The target is an SseB protein N-terminal domain-containing protein from Pseudonocardiales, and the chain shown may be one domain of it.

Target sequence: MEDRPVIPPMVYLACDSVDGDDFIVHVRATKDDERAVFVYSAYDRLLNCCGPHQRWVVLPTRNLERVAEHVHFDMILIDIEMPEELRRKAA

Starting nanobody sequence: QVQLQESGGGLVQPGGSLRLSCAASGSISSFIKLGWYRQPPGKQREWVATITKSGSTLYADSVKGRFAISRDNAKNTVYLQMNDLKPEDTAVYYCNAVDLFSRSWGQGTQVTVSS

The two are predicted to dock like this:
Amino acid sequence: MEDRPVIPPMVYLACDSVDGDDFIVHVRATKDDERAVFVYSAYDRLLNCCGPHQRWVVLPTRNLERVAEHVHFDMILIDIEMPEELRRKAA
Amino acid sequence: QVQLQESGGGLVQPGGSLRLSCAASGSISSFIKLGWYRQPPGKQREWVATITKSGSTLYADSVKGRFAISRDNAKNTVYLQMNDLKPEDTAVYYCNAVDLFSRSWGQGTQVTVSS
């Protein structure tokens, strides 16, 4: 019998920009031509994984399907460290 | 972990139709999205269509108006209805399911559109 991870009720979605209700989701093409979005189960995980300048929106986990209505992605990366070269710097 | 198996591919003339099925080994109702992709000969895999958990559908420009994605949660099956098929639709077609912790791909089914 497989143990299932606990699904967080809310996730932090990494964004390239946030302006009120409008946001541009950060999407990364992997080596296997898959498009990934990055989500984080807690703010301190986002901070540790992405640094203090990462923009984000917080949304109920069930609302990730609404993100799929705007953004093509093949996988979700949860609590994965953002590579240093991709981390946002101070504006 | 859900296993996916495509079926319904085959050889068809230009202008013809095929219906692909993607049977899942378990419930598909909770996936954030389900989709179809294809890999034409000698090319990279490309996105074809998406259906979200709530039933919203999206399509690549190259298939819009000709293809329709649908799902039957009771049968744990995703469908791709392909109409007005063209030689450039020739590819191995894969279904894909995505949720928060995992993604699954099927093994693929060959569609060949040839006169």

Residues are numbered sequentially along each chain, not by an antibody scheme. The target's site comprises an N-terminal loop (Pro5 to Pro8), a helical face bearing Leu64, Glu65 and Glu69, a loop and strand from Val71 to Ile78, and an acidic stretch around Glu34. All three binder CDRs contact it, along with framework residues Tyr37, Trp47 and Trp105.

Every structure and effect here comes from computational prediction, with nothing measured in a laboratory. Each mutant alters the best binder so far, called the incumbent.

## Mutant 1

Ser54 to Pro is paired with Phe101 to Thr. Ser54 hydrogen-bonds to target Glu65 through both backbone and side chain, while Phe101 lies against target Pro5, Ile7 and Ile78. Predicted binding is reduced, and the starting design stays. No reliable pose emerges, but proline lacks both serine's hydroxyl and its backbone NH, and threonine probably covers the hydrophobic patch poorly.

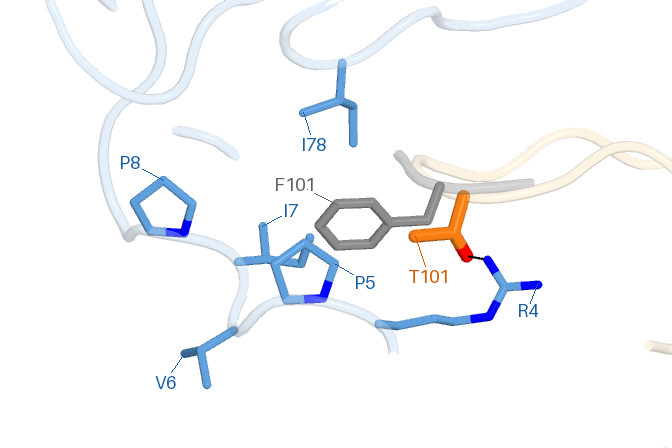
Phe101 to Thr beside target Pro5, Ile7 and Ile78, with the old side chain gray, the new one orange and target residues blue. In every panel, a dashed line is a polar contact in that particular model; some don't hold up in repeat predictions, and the text doesn't count them.

## Mutant 2

The mutations are Lys53 to Tyr and Arg103 to Met. The Lys53 backbone bonds to target Glu65, and Arg103 forms a salt bridge with target Glu34 while touching Met75. The pair is predicted to be harmful and is dropped. Tyr53 adds a hydrogen bond to target Arg62, and Met103 still meets Met75. Losing the salt bridge may outweigh the added bond.

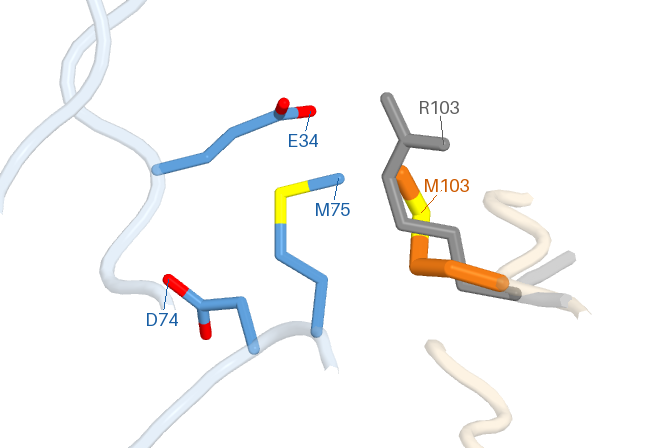
Arg103 to Met, with target Glu34, Asp74 and Met75.

## Mutant 3

Leu58 to Lys and Asp99 to Val replace residues that respectively rest on target Glu69 and graze Ile76. Predicted affinity is lower, so neither is kept. Lys58 only brushes target His70, Val99 has no stable partner, and binder Lys33 trades the target's Phe73 backbone for those of Ala68 and Val71. The binder appears to slip into a poorer fit.

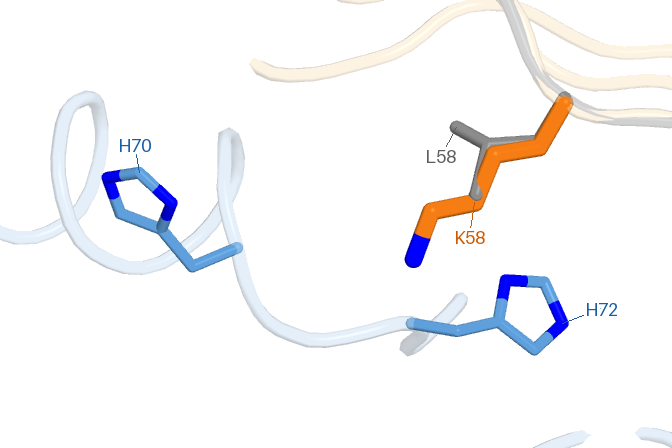
Leu58 to Lys near target His70 and His72, with the old binder superimposed on the new pose.

## Mutant 4

Ile32 to Asn accompanies Leu100 to Tyr. Ile32 contacts target Leu64 and Glu65, and Leu100 contacts target Pro8 and Ile78. The combination is computed to be strongly unfavorable and is discarded. The binder cannot be placed with confidence, though burying polar groups at two largely nonpolar contacts is a plausible cause.

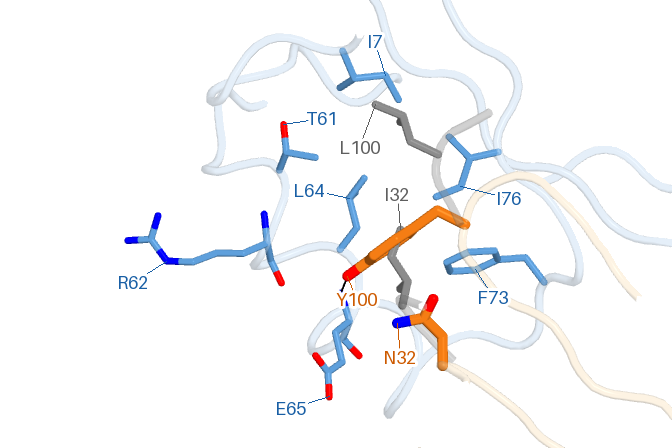
Leu100 to Tyr and Ile32 to Asn, with target Ile7, Leu64, Glu65 and Ile76.

## Mutant 5

Asp99 to Arg and Leu100 to Lys alter CDR3, where Asp99 skims target Ile76 and Leu100 meets target Pro8 and Ile78. Predicted affinity is far lower, and the incumbent stands. There is no dependable pose to inspect, but a charged lysine would probably be costly to bury against proline and isoleucine.

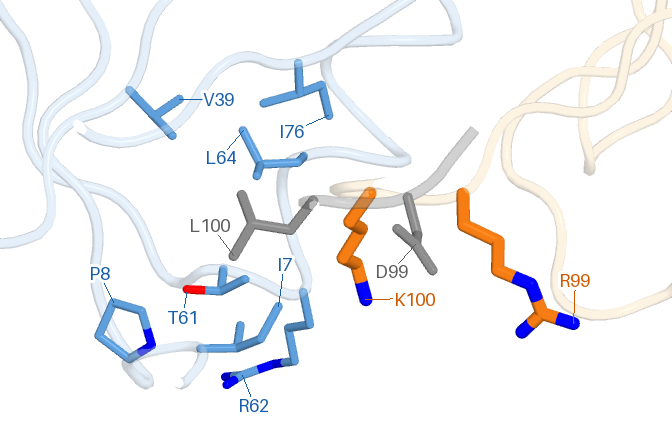
Leu100 to Lys and Asp99 to Arg, with target Ile7, Pro8 and Ile76.

## Mutant 6

This mutant carries Ile32 to Leu and Val98 to Leu. Ile32 touches target Leu64 and Glu65, while Val98 lies along target Asp74, Met75 and Ile76. Predicted binding is improved, and both mutations are carried forward. Both leucines now reach target Phe73, and binder Arg103 gains a hydrogen bond to the target's Asp74 backbone. The reshaped side chains probably fill the space around the aromatic ring better while remaining nonpolar.

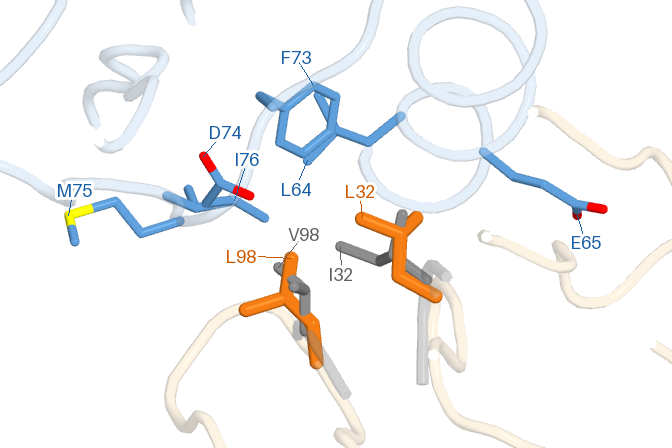
Ile32 to Leu and Val98 to Leu, with target Leu64, Phe73, Met75 and Ile76.

## Mutant 7

Ser54 to Tyr comes with Arg103 to Asn. In the incumbent, Ser54 bonds to target Glu65 and Glu69, and Arg103 engages target Glu34, Asp74 and Met75. The pair is computed to be unfavorable and is not retained. Tyr54 keeps a bond to Glu65, but Asn103 hardly reaches the target. As in mutant 2, the missing salt bridge is a likely contributor.

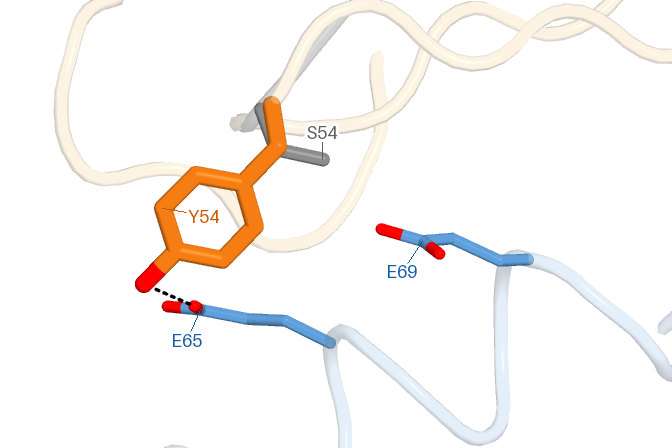
Ser54 to Tyr beside target Glu65 and Glu69.

## Mutant 8

Lys53 to Arg and Ser56 to Gly change CDR2 residues that lean on target Glu65 and Glu69, respectively. Together they are predicted to be helpful, and this mutant becomes the incumbent. Arg53 forms a salt bridge with Glu65, although it also approaches the positive target Arg62. Gly56 makes little contact, while binder Thr52 gains a hydrogen bond to Glu69. Better pairing with the two glutamates may outweigh the repulsion.

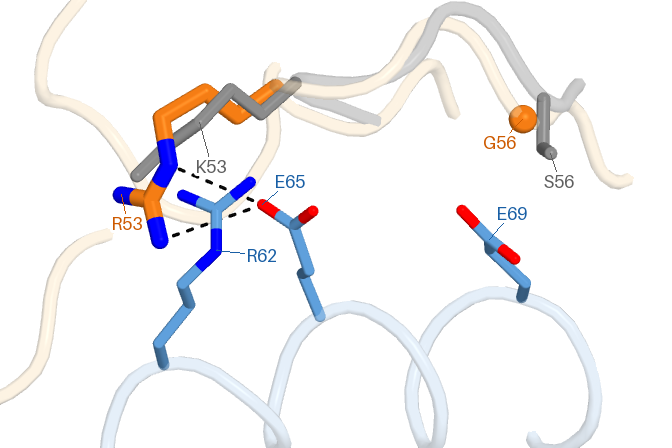
Lys53 to Arg and Ser56 to Gly, with target Arg62, Glu65 and Glu69.

## Mutant 9

Gly56 to Lys is combined with Phe101 to Tyr. Gly56 grazes target Glu69, and Phe101 covers target Pro5, Val6, Ile7 and Ile78. Predicted affinity is lower, leaving the incumbent in place. Lys56 lies against Glu69 without a salt bridge, and Tyr101 bonds to the Val6 backbone. These gains may not repay the lost bond between binder Thr52 and Glu69, but the contacts give no firm explanation.

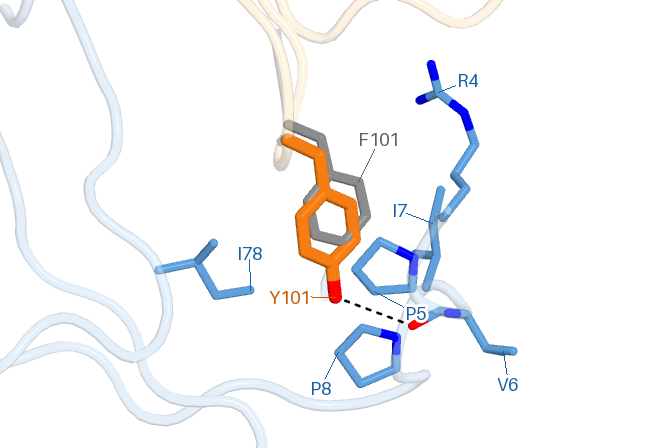
Phe101 to Tyr, with target Pro5, Val6, Ile7 and Ile78.

## Mutant 10

The mutations are Ser54 to Leu and Ser102 to Asn. Ser54 hydrogen-bonds to target Glu65, whereas Ser102 has no lasting contact. This mutant is predicted to be harmful and is set aside. Leu54 touches Glu65 without bonding, Asn102 stays unengaged, and binder Leu100 shifts from target Pro8 and Ile78 to Ile7. A hydroxyl probably suits the glutamate better than a hydrocarbon does.

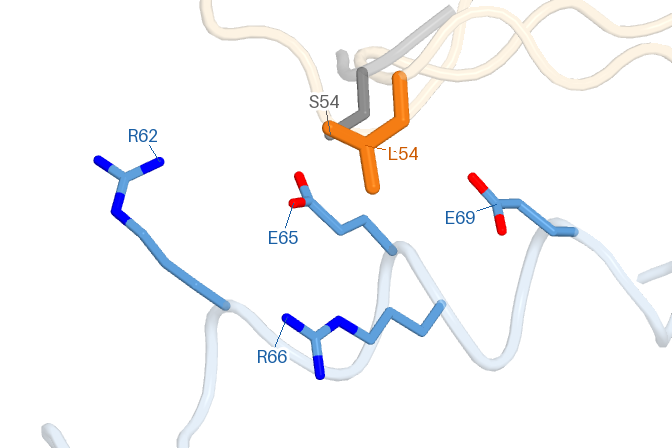
Ser54 to Leu, with target Arg62, Glu65, Arg66 and Glu69.

## Mutant 11

Leu32 to Asn and Leu98 to Met replace the two leucines on target Phe73, which also touch target Leu64 and Ile76, respectively. Predicted binding is sharply reduced, so both leucines stay. Asn32 only skims target Glu65 and Ala68, Met98 keeps Phe73 but loses Ile76, and binder Lys33 again switches backbone partners. The hydrophobic cluster seems to loosen, consistent with mutant 4, which also carries Asn32.

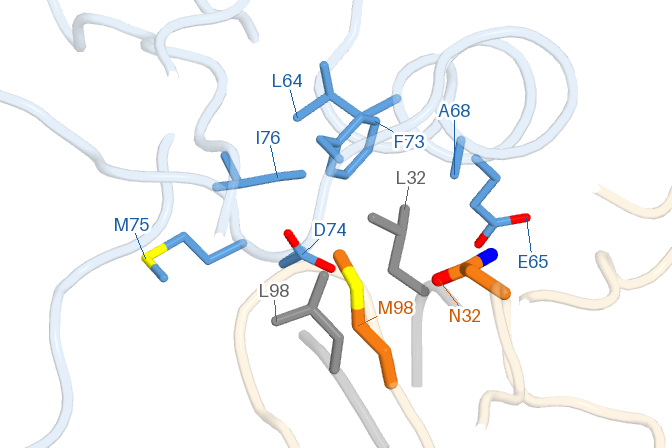
Leu98 to Met and Leu32 to Asn, with target Leu64, Phe73 and Ile76.

## Mutant 12

Asp99 to Asn is paired with Phe101 to Leu. Asp99 brushes target Ile76, and Phe101 spans the target's N-terminal loop and Ile78. Predicted binding is essentially unchanged, and the incumbent is kept. Asn99 remains peripheral, Leu101 retains target Pro5 and Ile7, and binder Leu100 also reaches Ile7, perhaps compensating for the missing ring.

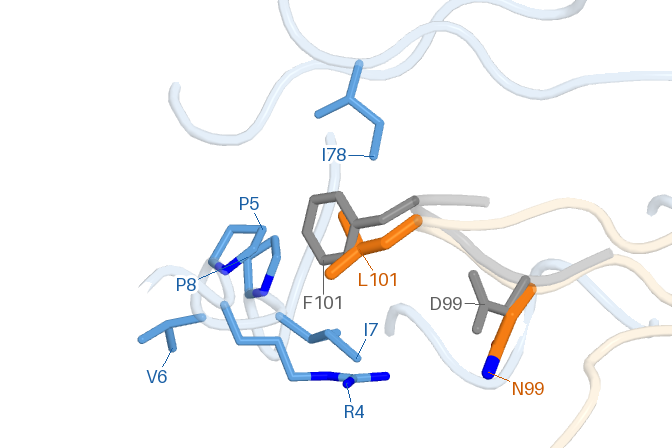
Phe101 to Leu and Asp99 to Asn, with target Arg4, Pro5, Ile7 and Ile78.

## Mutant 13

Gly56 to His and Asp99 to Trp enlarge residues in light contact with target Glu69 and Ile76, respectively. They are predicted to be harmless but are not adopted. His56 bonds to the Glu69 backbone and Trp99 rests on target Arg4, while binder Leu32 and Leu98 lose target Phe73. The gains and losses may roughly cancel.

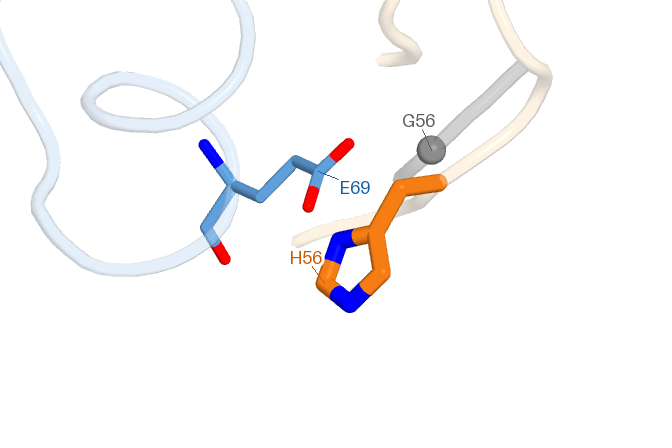
Gly56 to His beside target Glu69.

## Mutant 14

Leu100 to Phe accompanies Ser102 to Asp. Leu100 sits against target Pro8, Ile76 and Ile78, and Ser102 has no regular partner. Predicted affinity is about the same, so the incumbent remains. Phe100 additionally reaches target Ile7, Val11, Val39, Thr61 and Leu64, while Asp102 stays free and binder Arg103 loses its bond to target Asp74. The pocket apparently accepts a larger hydrophobe, though wider contact brings no net gain in this pairing.

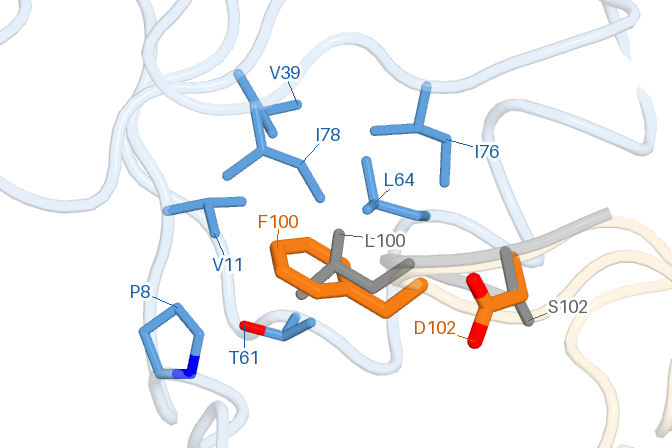
Leu100 to Phe and Ser102 to Asp, with target Pro8, Val11, Val39, Leu64 and Ile78.

## Mutant 15

Leu58 to Ser is combined with Phe101 to Leu. Leu58 now contacts target His72, and Phe101 contacts target Pro5, Val6, Ile7 and Ile78. The result is computed to be unfavorable, and neither is kept. Ser58 loses touch with the target, while Leu101 keeps all its partners but Val6. Because Leu101 is tolerated in mutant 12, shortening residue 58 is the likelier cause.

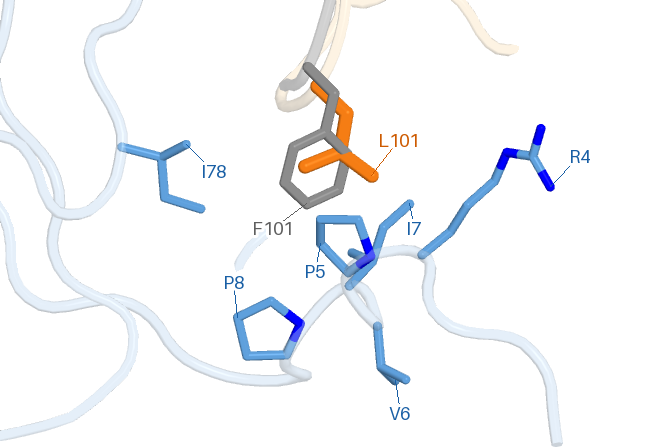
Phe101 to Leu, with target Pro5, Val6, Ile7 and Ile78.

## Mutant 16

This mutant carries Leu98 to Arg and Asp99 to Glu. Leu98 nestles among target Phe73, Met75 and Ile76, the last of which Asp99 grazes. The pair is predicted to be very harmful and is rejected. No trustworthy pose results, but a large charged group in that nonpolar cluster seems more disruptive than lengthening a peripheral acid.

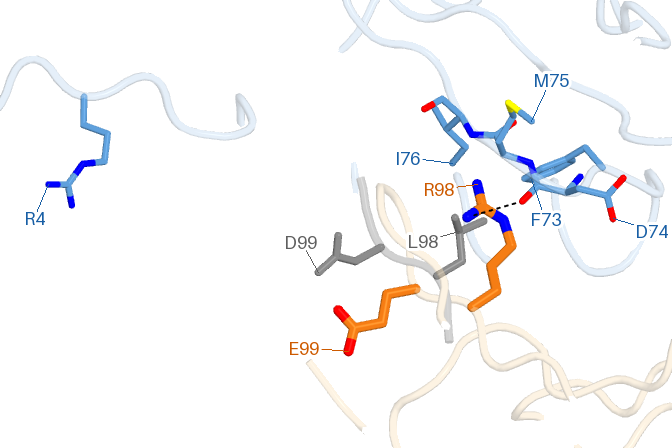
Leu98 to Arg and Asp99 to Glu, with target Arg4, Phe73, Met75 and Ile76.

## Mutant 17

Lys33 to Ala and Leu100 to Val shorten two side chains. Lys33 lies against target Phe73 and bonds to its backbone, while Leu100 meets target Pro8, Ile76 and Ile78. Predicted binding is reduced, and the incumbent holds. Ala33 makes no stable contact, and Val100 retains only Ile78. Both are probably too short, though their effects cannot be separated.

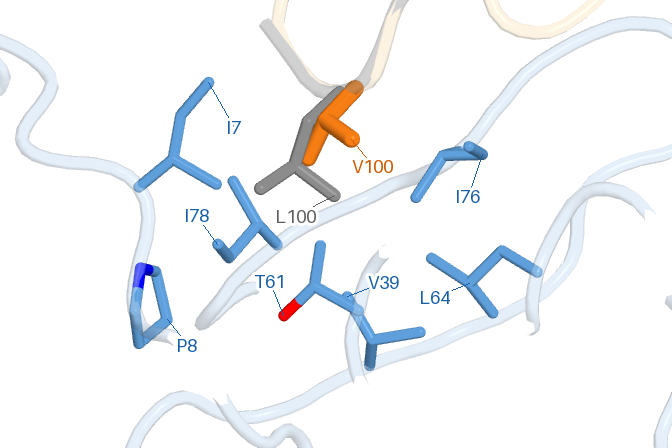
Leu100 to Val, with target Pro8, Ile76 and Ile78.

## Mutant 18

Thr52 to Lys comes with Gly56 to Asn. Thr52 touches target Ala68 and hydrogen-bonds to Glu69, which Gly56 just reaches. Predicted affinity is much lower, and both are discarded. Lys52 bonds to the Glu69 backbone without forming a salt bridge, Asn56 stays marginal, and binder Leu32 leaves target Leu64 and Phe73. The longer side chains may push the binder off its hydrophobic contacts.

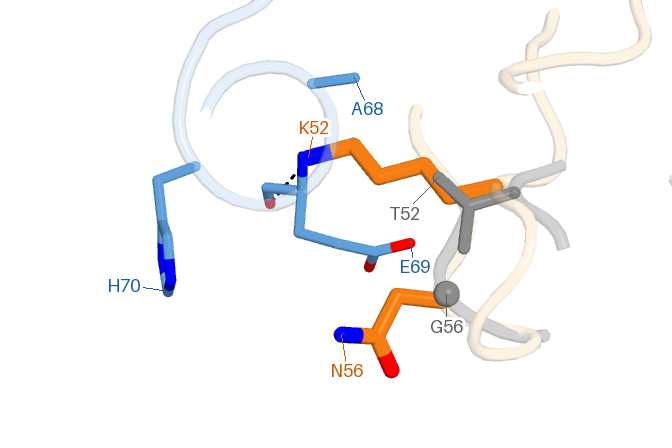
Thr52 to Lys and Gly56 to Asn near target Ala68, Glu69 and His70, with the old binder superimposed on the new pose.

## The best design and what the predictions favor

The best design is mutant 8, carrying Ile32 to Leu, Lys53 to Arg, Ser56 to Gly and Val98 to Leu. Its predicted binding is greatly improved over the start, although the modelled interface is only moderately confident.

Final sequence: QVQLQESGGGLVQPGGSLRLSCAASGSISSFLKLGWYRQPPGKQREWVATITRSGGTLYADSVKGRFAISRDNAKNTVYLQMNDLKPEDTAVYYCNALDLFSRSWGQGTQVTVSS

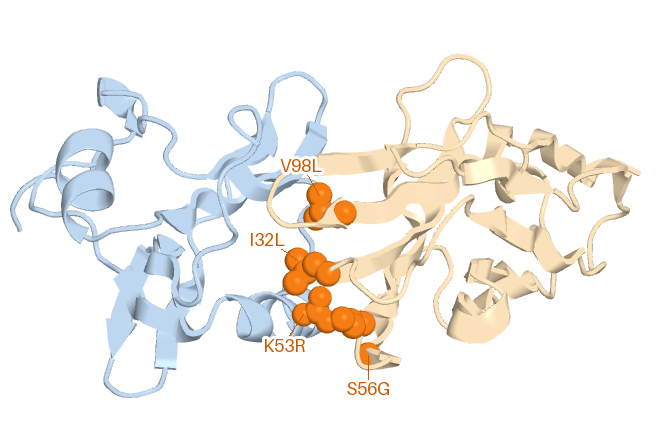
The final complex, with the target pale blue, the binder pale orange and side chains that differ from the start as orange spheres.

Since all mutations come in pairs, preferences at single positions are inferences. The predictions favor a hydrophobic center, with binder Leu32 and Leu98 around target Phe73, and leucine or phenylalanine at binder positions 100 and 101 toward the target's N-terminal loop and Ile78. Binder Trp47 and Leu58 cover target His72.

Around this center, they favor well-placed polar partners: binder Arg53 and Ser54 for target Glu65, binder Thr52 for target Glu69, and binder Arg103 for target Glu34. Binder Lys33 and Tyr37 bond to the target's Phe73 backbone and Asp74, respectively. Binder positions 56, 99 and 102 contact little and tolerate some substitutions.

The predictions argue against polar or charged residues in the hydrophobic center, shortening binder residues 33, 58 or 100, and giving up Ser54 or Arg103. They also discourage adding lysine merely because the target helix is acidic, since none of those introduced at binder positions 52, 56 or 58 forms a salt bridge.